Replacements in a minibinder against an Enterobacteriaceae replication protein

The target is a replication protein from Enterobacteriaceae, possibly a single domain of it.

Target sequence: MSLAEVFYLSKSEPVEQERRVADIDDGYTRFANELLEAIASADLTARQLKVMLAYVRKTYGFNKKTDRIADEQIAQLTGLSRQNVNKAKKELISMNCLFMDGNQIGVNSEVSAWQFSKCLQVSNFVSKLETKNVSKLEVMTPTYW

Starting binder sequence: SNNLYGPATEEEEEDVDKILDQMVDGLAQKYHLSPRIKRRLRRAGNTPRVRRLLLQYDRTDDPELQERIGIQIIAVLLPLLRRIMREERAANQ

Here is the predicted structure of the unmutated complex.
Amino acid sequence: MSLAEVFYLSKSEPVEQERRVADIDDGYTRFANELLEAIASADLTARQLKVMLAYVRKTYGFNKKTDRIADEQIAQLTGLSRQNVNKAKKELISMNCLFMDGNQIGVNSEVSAWQFSKCLQVSNFVSKLETKNVSKLEVMTPTYW
Amino acid sequence: SNNLYGPATEEEEEDVDKILDQMVDGLAQKYHLSPRIKRRLRRAGNTPRVRRLLLQYDRTDDPELQERIGIQIIAVLLPLLRRIMREERAANQ
Repeated sequence: MSLAEVFYLSKSEPVEQERRVADIDDGYTRFANELLEAIASADLTARQLKVMLAYVRKTYGFNKKTDRIADEQIAQLTGLSRQNVNKAKKELISMNCLFMDGNQIGVNSEVSAWQFSKCLQVSNFVSKLETKNVSKLEVMTPTYW
Repeated sequence: SNNLYGPATEEEEEDVDKILDQMVDGLAQKYHLSPRIKRRLRRAGNTPRVRRLLLQYDRTDDPELQERIGIQIIAVLLPLLRRIMREERAANQ
């Protein structure tokens, strides 16, 4: 048996193709179908979506609605930096997708209360732009039209 | 998780689209825009300049800088909205 044949056989024999298949017997997360569907259709950035799913896993995955969850735990689960987790967390709270109760955090299951529009933020930006140069911006008001 | 310098990733391009949607939706709520005017604004606002500002808006975690960038984005979108509204009124007469 030549060295090439030994190398070829070793290369083909060590099976690197062990499949990892998720198995419900290894654990599962129980939560409402409507919540899953609301998350799936939510107008969220990729970071926000990952963080939402991580919070679902860290609450409903332990049969809780809320828990004390450090940003590092979410970072480890999502592969995001702690800073990006903290940013996404604050954004999701402002959109009422997450809520805080003291040191407890959870996913807001009142999905009809989620707010993806930036209406408040945009209104603030418009207001600050208009007060900066009121005479030039008064034409933007549509009352004339 | 990485602090990437340079052009937007594909994921970031999709996030930019979502933030643009959210800001256009906010303007549509504020000014009670028809679905047609809202769609025109969404299309007209999708420019390289606005997309670059949206990317910076998404990447920064400084709230004060994010607000300043948000104001800059609106400063670009409002003139576009004003033009669209004038054109729609002229077309309806």

Every structure here is predicted, and every change in binding is computed from those structures rather than measured.

Trial 1 changes the binder's leucine 27 to methionine and aspartate 58 to leucine, and predicted binding is about the same. In helix 1, Met27 rests on the target's Val122 as leucine does. In helix 3, Leu58 gives up the salt bridge and backbone hydrogen bond to the target's Arg47 but keeps a backbone hydrogen bond to Lys87. The salt bridge therefore seems dispensable, at least in this pairing. The starting design remains the current lead.

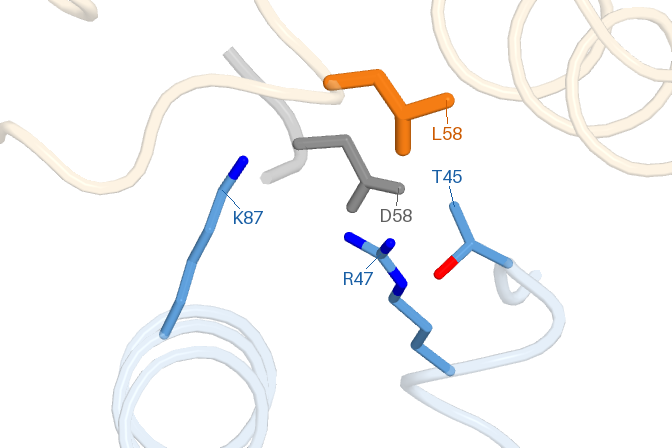
Binder aspartate 58 to leucine beside target Thr45, Arg47 and Lys87, with the old side chain gray, the new one orange and target residues blue, as in all close-ups. Throughout, dashed lines are the polar contacts of just the one model drawn; some don't hold up in repeat predictions, and the text doesn't count them.

Trial 2, aspartate 15 to alanine with isoleucine 71 to leucine, is predicted to weaken binding. The binder's Asp15, in helix 1, touches the target's Thr45 and Ala46 and hydrogen bonds to the Ala46 backbone. Alanine has no carboxylate to accept that bond and makes no lasting contact. Leu71, in helix 4, keeps isoleucine's contacts with target Phe125, Lys128 and Leu129, so position 15 is the likelier cause. Neither replacement is kept.

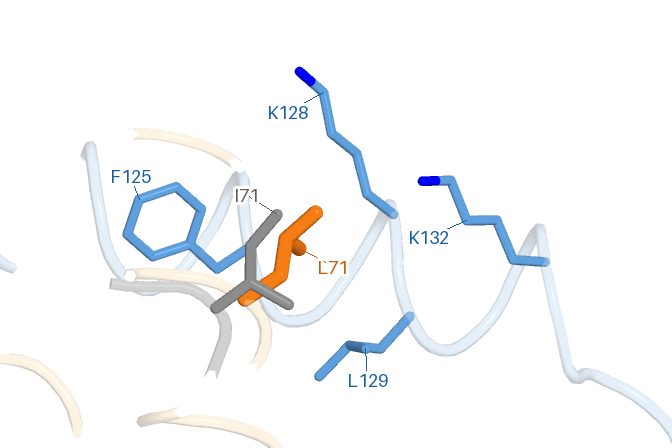
Binder isoleucine 71 to leucine, with target Phe125, Lys128, Leu129 and Lys132.

Trial 3, glutamate 11 to arginine with alanine 75 to leucine, is predicted to strengthen binding. In helix 1, Arg11 still touches the target's Ala46 but loses glutamate's salt bridge to Lys50, which hardly explains a gain. In helix 4, Leu75 offers more hydrophobic surface than alanine to the target's Leu129, a more plausible benefit. The binder's Gln22 also picks up a hydrogen bond to target Gln48 and contact with Met95. The two replacements cannot be credited separately, and both enter the current lead.

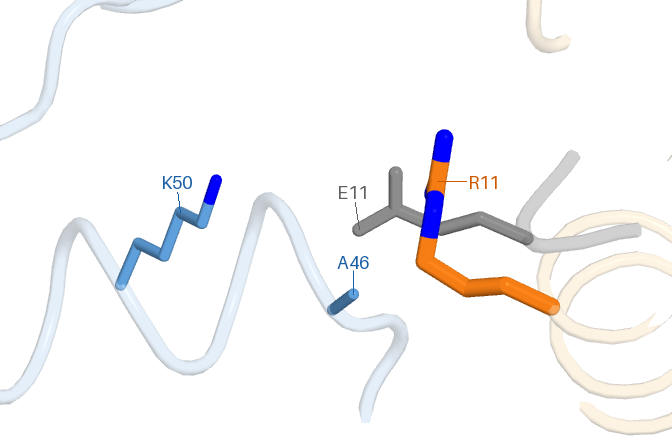
Binder glutamate 11 to arginine, with target Ala46 and Lys50.

In trial 4, leucine 33 to phenylalanine and serine 34 to aspartate are computed to be highly unfavorable, and the variant cannot be placed reliably on the target. Neither of these binder loop residues has a consistent target contact in the lead, so the contacts offer no explanation. The lead is unchanged.

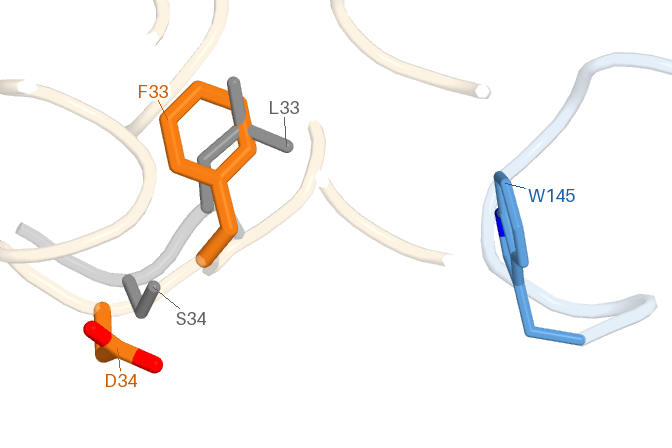
Binder leucine 33 to phenylalanine and serine 34 to aspartate, with target Trp145.

Trial 5 makes leucine 27 to arginine and leucine 75 to valine. Predicted binding is much weaker, with no dependable bound structure. In the lead, these binder leucines meet the target's Val122 and Leu129, respectively. Arginine would bring charge to a hydrophobic spot that accepted methionine, and valine would shorten the reach toward Leu129. Either could be responsible, and both are dropped.

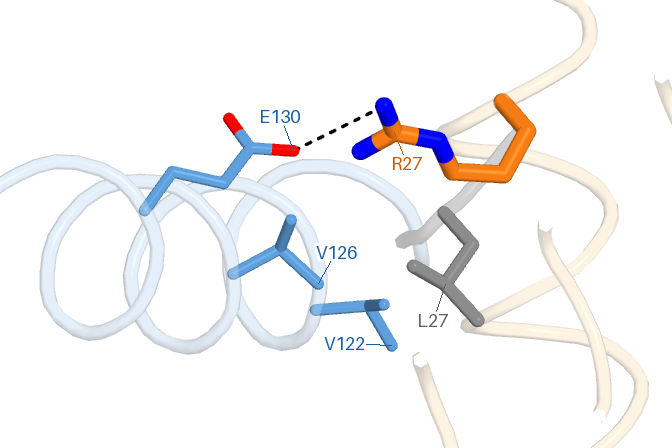
Binder leucine 27 to arginine, with target Val122, Val126 and Glu130.

Trial 6, lysine 18 to arginine with glycine 70 to asparagine, underperforms badly in silico, leaving the binding geometry uncertain. The binder's Lys18, in helix 1, lies along target Asp43, Leu44 and Thr45 and forms a salt bridge with Asp43. Arginine keeps the charge but has a broader tip. Gly70, in helix 4, only grazes the target's Phe125, and asparagine might crowd that ring. The lead stands.

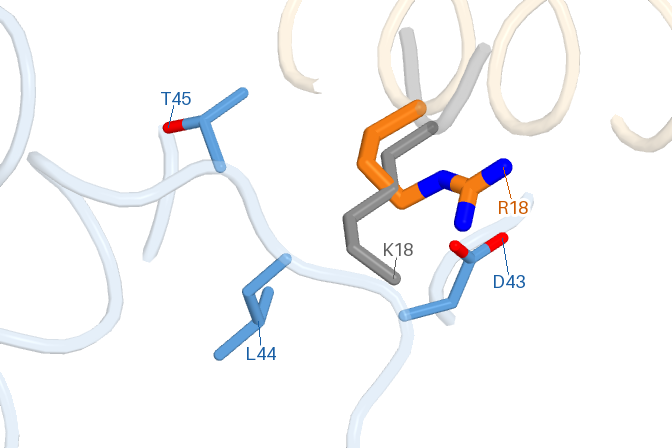
Binder lysine 18 to arginine, with target Asp43, Leu44 and Thr45.

In trial 7, glutamate 67 to lysine and leucine 78 to lysine are predicted to diminish binding sharply, and no trustworthy complex emerges. Both sit in binder helix 4, where Glu67 hydrogen bonds to the target's Asn124 and touches Phe125, while Leu78 meets Met140. Lysine cannot accept a hydrogen bond as glutamate does, and at 78 it probably suits the hydrophobic surroundings poorly. Both are discarded.

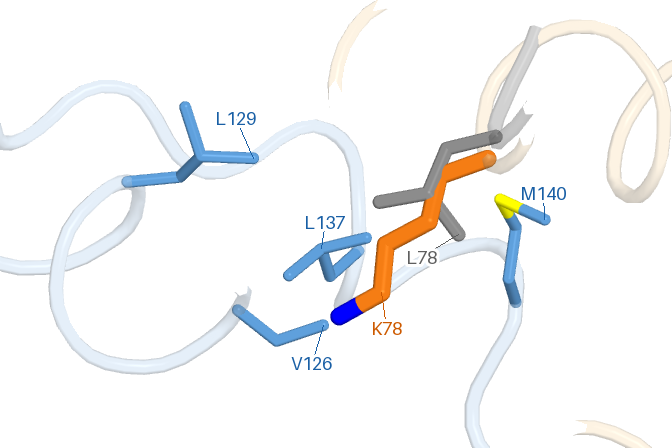
Binder leucine 78 to lysine, overlaid on the lead's pose, with target Val126, Leu129, Leu137 and Met140.

Trial 8 pairs leucine 27 to lysine with aspartate 58 to glycine. Predicted binding is far weaker, and the binder's placement is unresolved. Lys27 would again put charge against the target's Val122. Gly58 removes the carboxylate that pairs with target Arg47 and could loosen helix 3. Since leucine was tolerated at 58, the missing salt bridge alone is an unlikely explanation. The lead is retained.

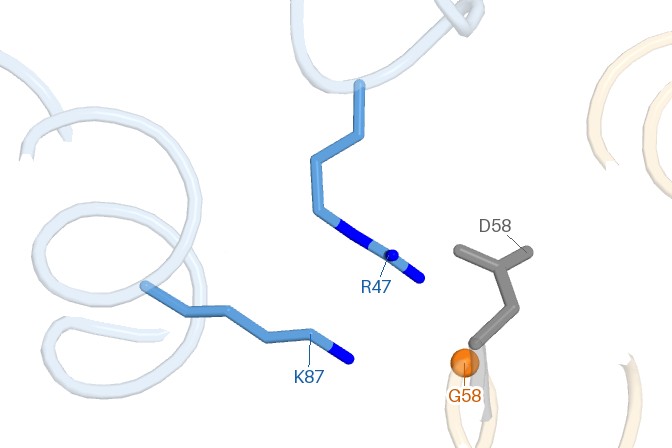
Binder aspartate 58 to glycine, overlaid on the lead's pose, with target Arg47 and Lys87.

Trial 9, aspartate 58 to arginine with leucine 81 to serine, is computed to be strongly unfavorable and yields no credible docking. Arg58 would face the target's Arg47 and Lys87, so repulsion is plausible. The binder's Leu81, in helix 4, has no regular target contact, though serine there might destabilize the binder itself. Neither is carried forward.

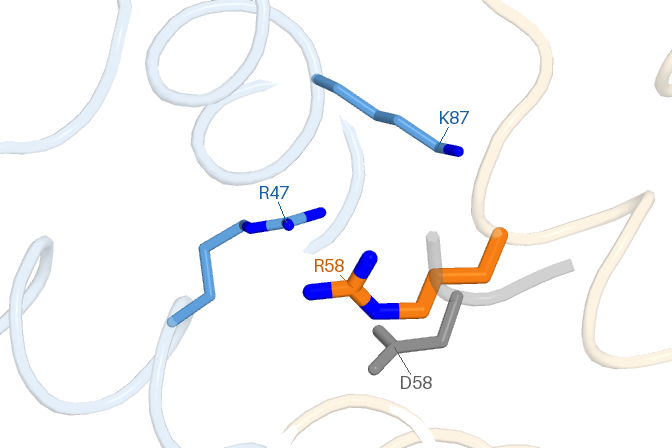
Binder aspartate 58 to arginine, with target Arg47 and Lys87.

With glutamine 29 to leucine and serine 34 to arginine, trial 10 is predicted to weaken binding greatly, and the complex is poorly defined. The binder's Gln29, in helix 1, hydrogen bonds to target Ser117 and touches Cys119, and leucine has no polar group to offer there. Ser34 was also replaced in trial 4, so it may matter to the loop's shape. The lead stays.

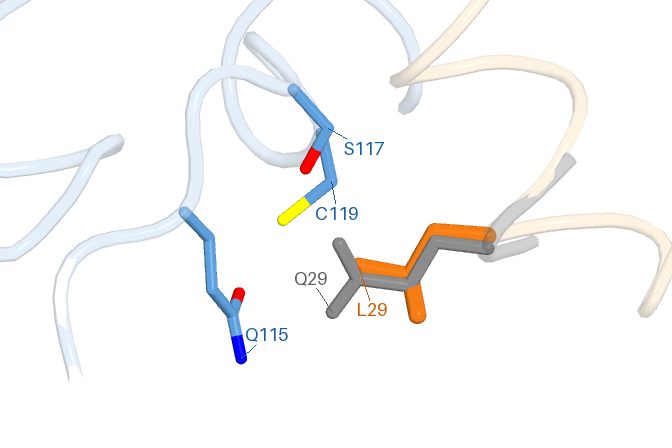
Binder glutamine 29 to leucine, with target Gln115, Ser117 and Cys119.

Trial 11, isoleucine 19 to leucine with glutamine 22 to glutamate, heavily underperforms in silico, without a convincing bound arrangement. In helix 1, the binder's Ile19 touches target Thr45. Its Gln22 hydrogen bonds to Gln48, Lys118 and the Asp43 backbone, and lies against Met95. Glutamate has a similar shape, but its side chain cannot donate hydrogen bonds and would be charged near Asp43. That seems the more disruptive replacement, though neither is tested alone. Both are set aside.

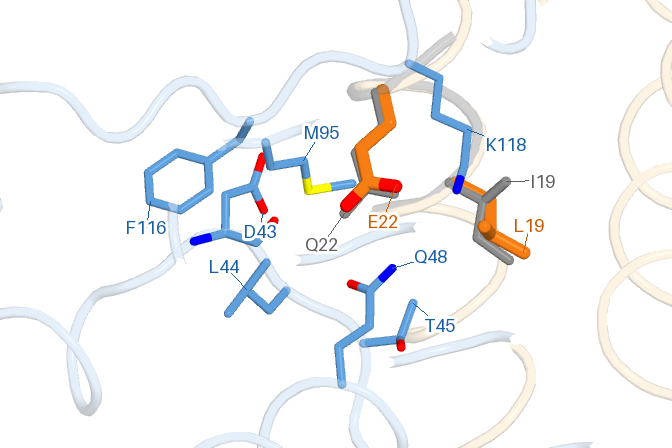
Binder glutamine 22 to glutamate and isoleucine 19 to leucine, overlaid on the lead's pose, with target Asp43, Leu44, Thr45, Gln48, Met95, Phe116 and Lys118.

Trial 12 introduces glutamate 67 to tyrosine and arginine 89 to proline, and predicted binding is much weaker, with the pose in doubt. A bulky ring at 67 may not preserve the hydrogen bond to target Asn124. The binder's Arg89 touches target Tyr144, and proline would probably spoil both that contact and the end of helix 4. The lead holds.

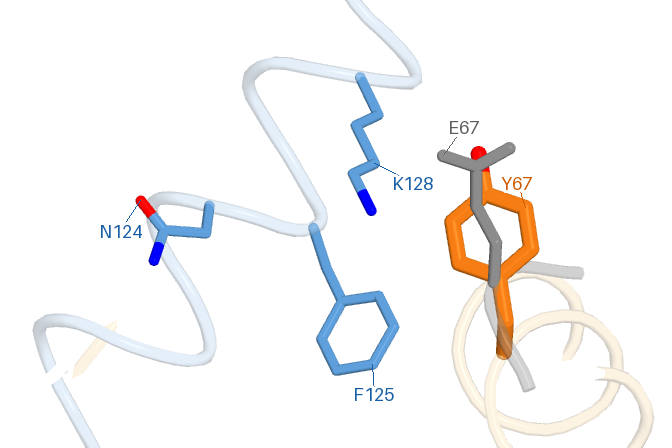
Binder glutamate 67 to tyrosine, with target Asn124, Phe125 and Lys128.

In trial 13, glutamine 66 to methionine and glutamate 67 to tyrosine are computed to be very unfavorable, again with no reliable complex. The binder's Gln66, in helix 4, lies against target Lys87, where methionine would be a less polar neighbor. Every variant lacking Glu67 has fared badly, which suggests that it matters, although a second replacement always comes along. Neither is adopted.

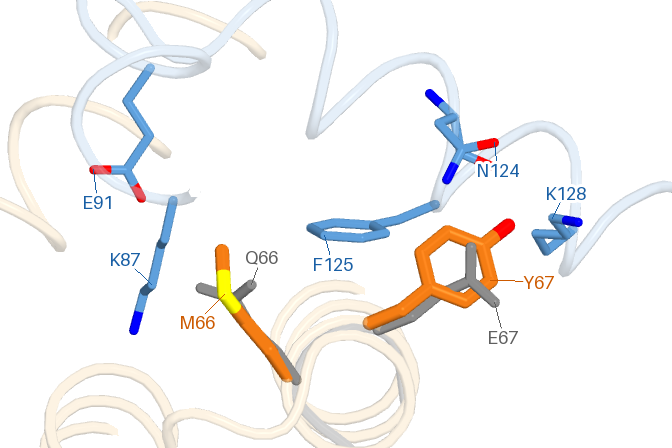
Binder glutamate 67 to tyrosine and glutamine 66 to methionine, overlaid on the lead's pose, with target Lys87, Glu91, Asn124, Phe125 and Lys128.

Trial 14, glutamine 29 to arginine with glutamine 66 to glutamate, is predicted to boost binding. Arg29 trades the contacts with target Ser117 and Cys119 for one with Gln115, and the binder's Asp25 now hydrogen bonds to Ser117. Losing Gln29's bond is thus an insufficient explanation for trial 10. Glu66 stays against the target's Lys87, whose positive charge may suit it despite the nearby Glu91. The binder's Gln22 gains contact with target Phe116 and loses a hydrogen bond to Lys118. Both replacements join the current lead, their separate contributions unknown.

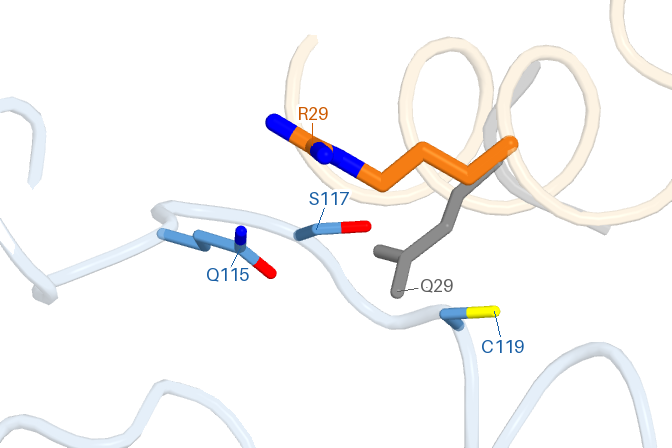
Binder glutamine 29 to arginine, with target Gln115, Ser117 and Cys119.

Trial 15, tyrosine 31 to tryptophan with arginine 59 to histidine, is predicted to diminish binding considerably. In helix 1, Tyr31 only brushes target Val126, Met140 and Pro142, whereas Trp31 settles against Val126. In helix 3, Arg59 skims target Lys87, whereas His59 touches Arg47. The binder's Ile71 loses contact with target Lys128, but these shifts do not account well for so large a drop. The lead is unchanged.

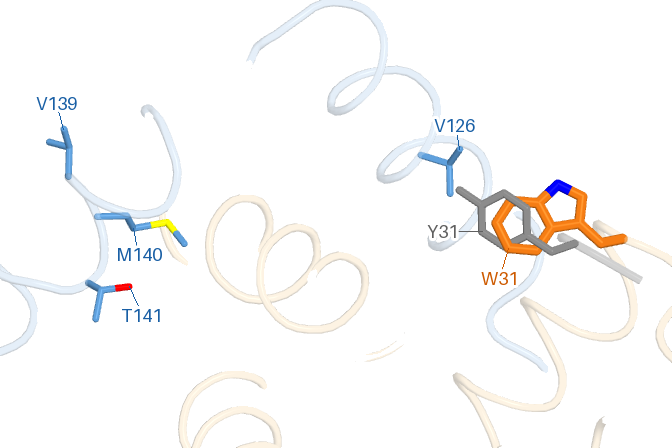
Binder tyrosine 31 to tryptophan, with target Val126, Val139, Met140 and Thr141.

In trial 16, tyrosine 31 to isoleucine and aspartate 58 to lysine make predicted binding far weaker, and no clear binding mode remains. Like arginine earlier, Lys58 would put positive charge near the target's Arg47 and Lys87. Both larger and smaller side chains at binder position 31 now appear in poor variants, so tyrosine may matter more than its light contacts imply. Both replacements are dropped.

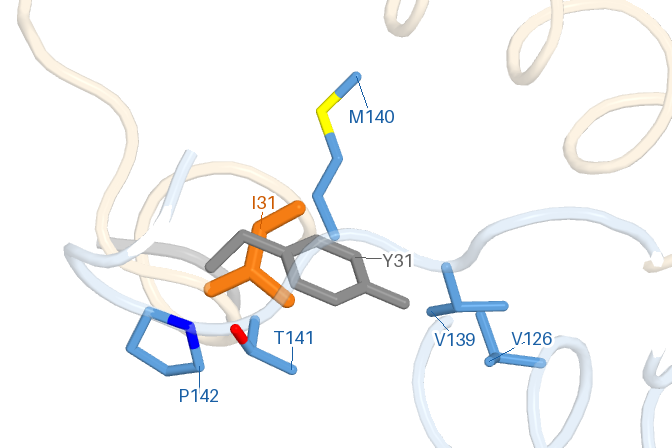
Binder tyrosine 31 to isoleucine, overlaid on the lead's pose, with target Val126, Val139, Met140, Thr141 and Pro142.

Trial 17, aspartate 25 to alanine with aspartate 61 to glutamate, outperforms the current lead in silico. In helix 1, Ala25 still touches the target's Ser117 but loses the hydrogen bond, and the backbone of binder Gly26 bonds to that serine. In the loop after helix 3, Asp61 merely touches target Gln83, whereas Glu61 hydrogen bonds to Ser81 and Asn84. The extra methylene plausibly brings the carboxylate within reach, though the gain belongs to the pair. Both are kept.

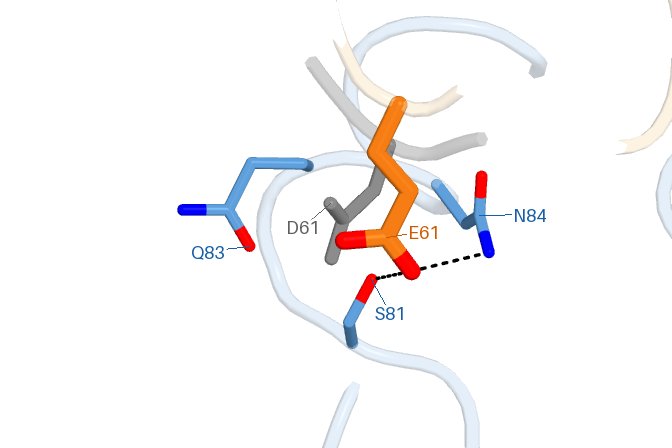
Binder aspartate 61 to glutamate, with target Ser81, Gln83 and Asn84.

The trial 17 design is the best overall, with a confidently modelled interface and much stronger predicted binding than the start. It carries Arg11, Ala25, Arg29, Glu61, Glu66 and Leu75.

Final binder sequence: SNNLYGPATEREEEDVDKILDQMVAGLARKYHLSPRIKRRLRRAGNTPRVRRLLLQYDRTEDPELEERIGIQIILVLLPLLRRIMREERAANQ

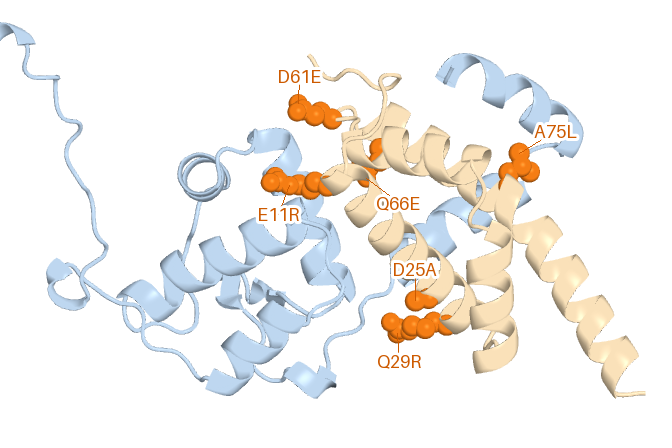
The whole final complex, with the target pale blue, the binder pale orange and side chains that differ from the start as orange spheres.

The predictions favor a binder with polar anchors beside a hydrophobic patch, although every position was changed only as part of a pair. In helix 1, they favor Asp15 at the target's Ala46 backbone, Lys18 at Asp43, and an amide at 22 reaching Gln48 and the Asp43 backbone. Binder positions 27, 71, 74 and 75 suit hydrophobic side chains against target Val122, Phe125 and Leu129, with Leu75 also reaching Leu137 in the final model. Acidic side chains suit binder position 58 near target Arg47, 61 near Ser81 and Asn84, 66 near Lys87 and 67 near Asn124, though leucine is tolerated at 58.

The predictions argue against positive charge at binder positions 27, 58, 67 and 78, tyrosine at 67, glutamate at 22 and proline in helix 4. They also suggest leaving the binder's Tyr31, Leu33 and Ser34 alone, since variants that alter them fare poorly even though these residues make little contact with the target.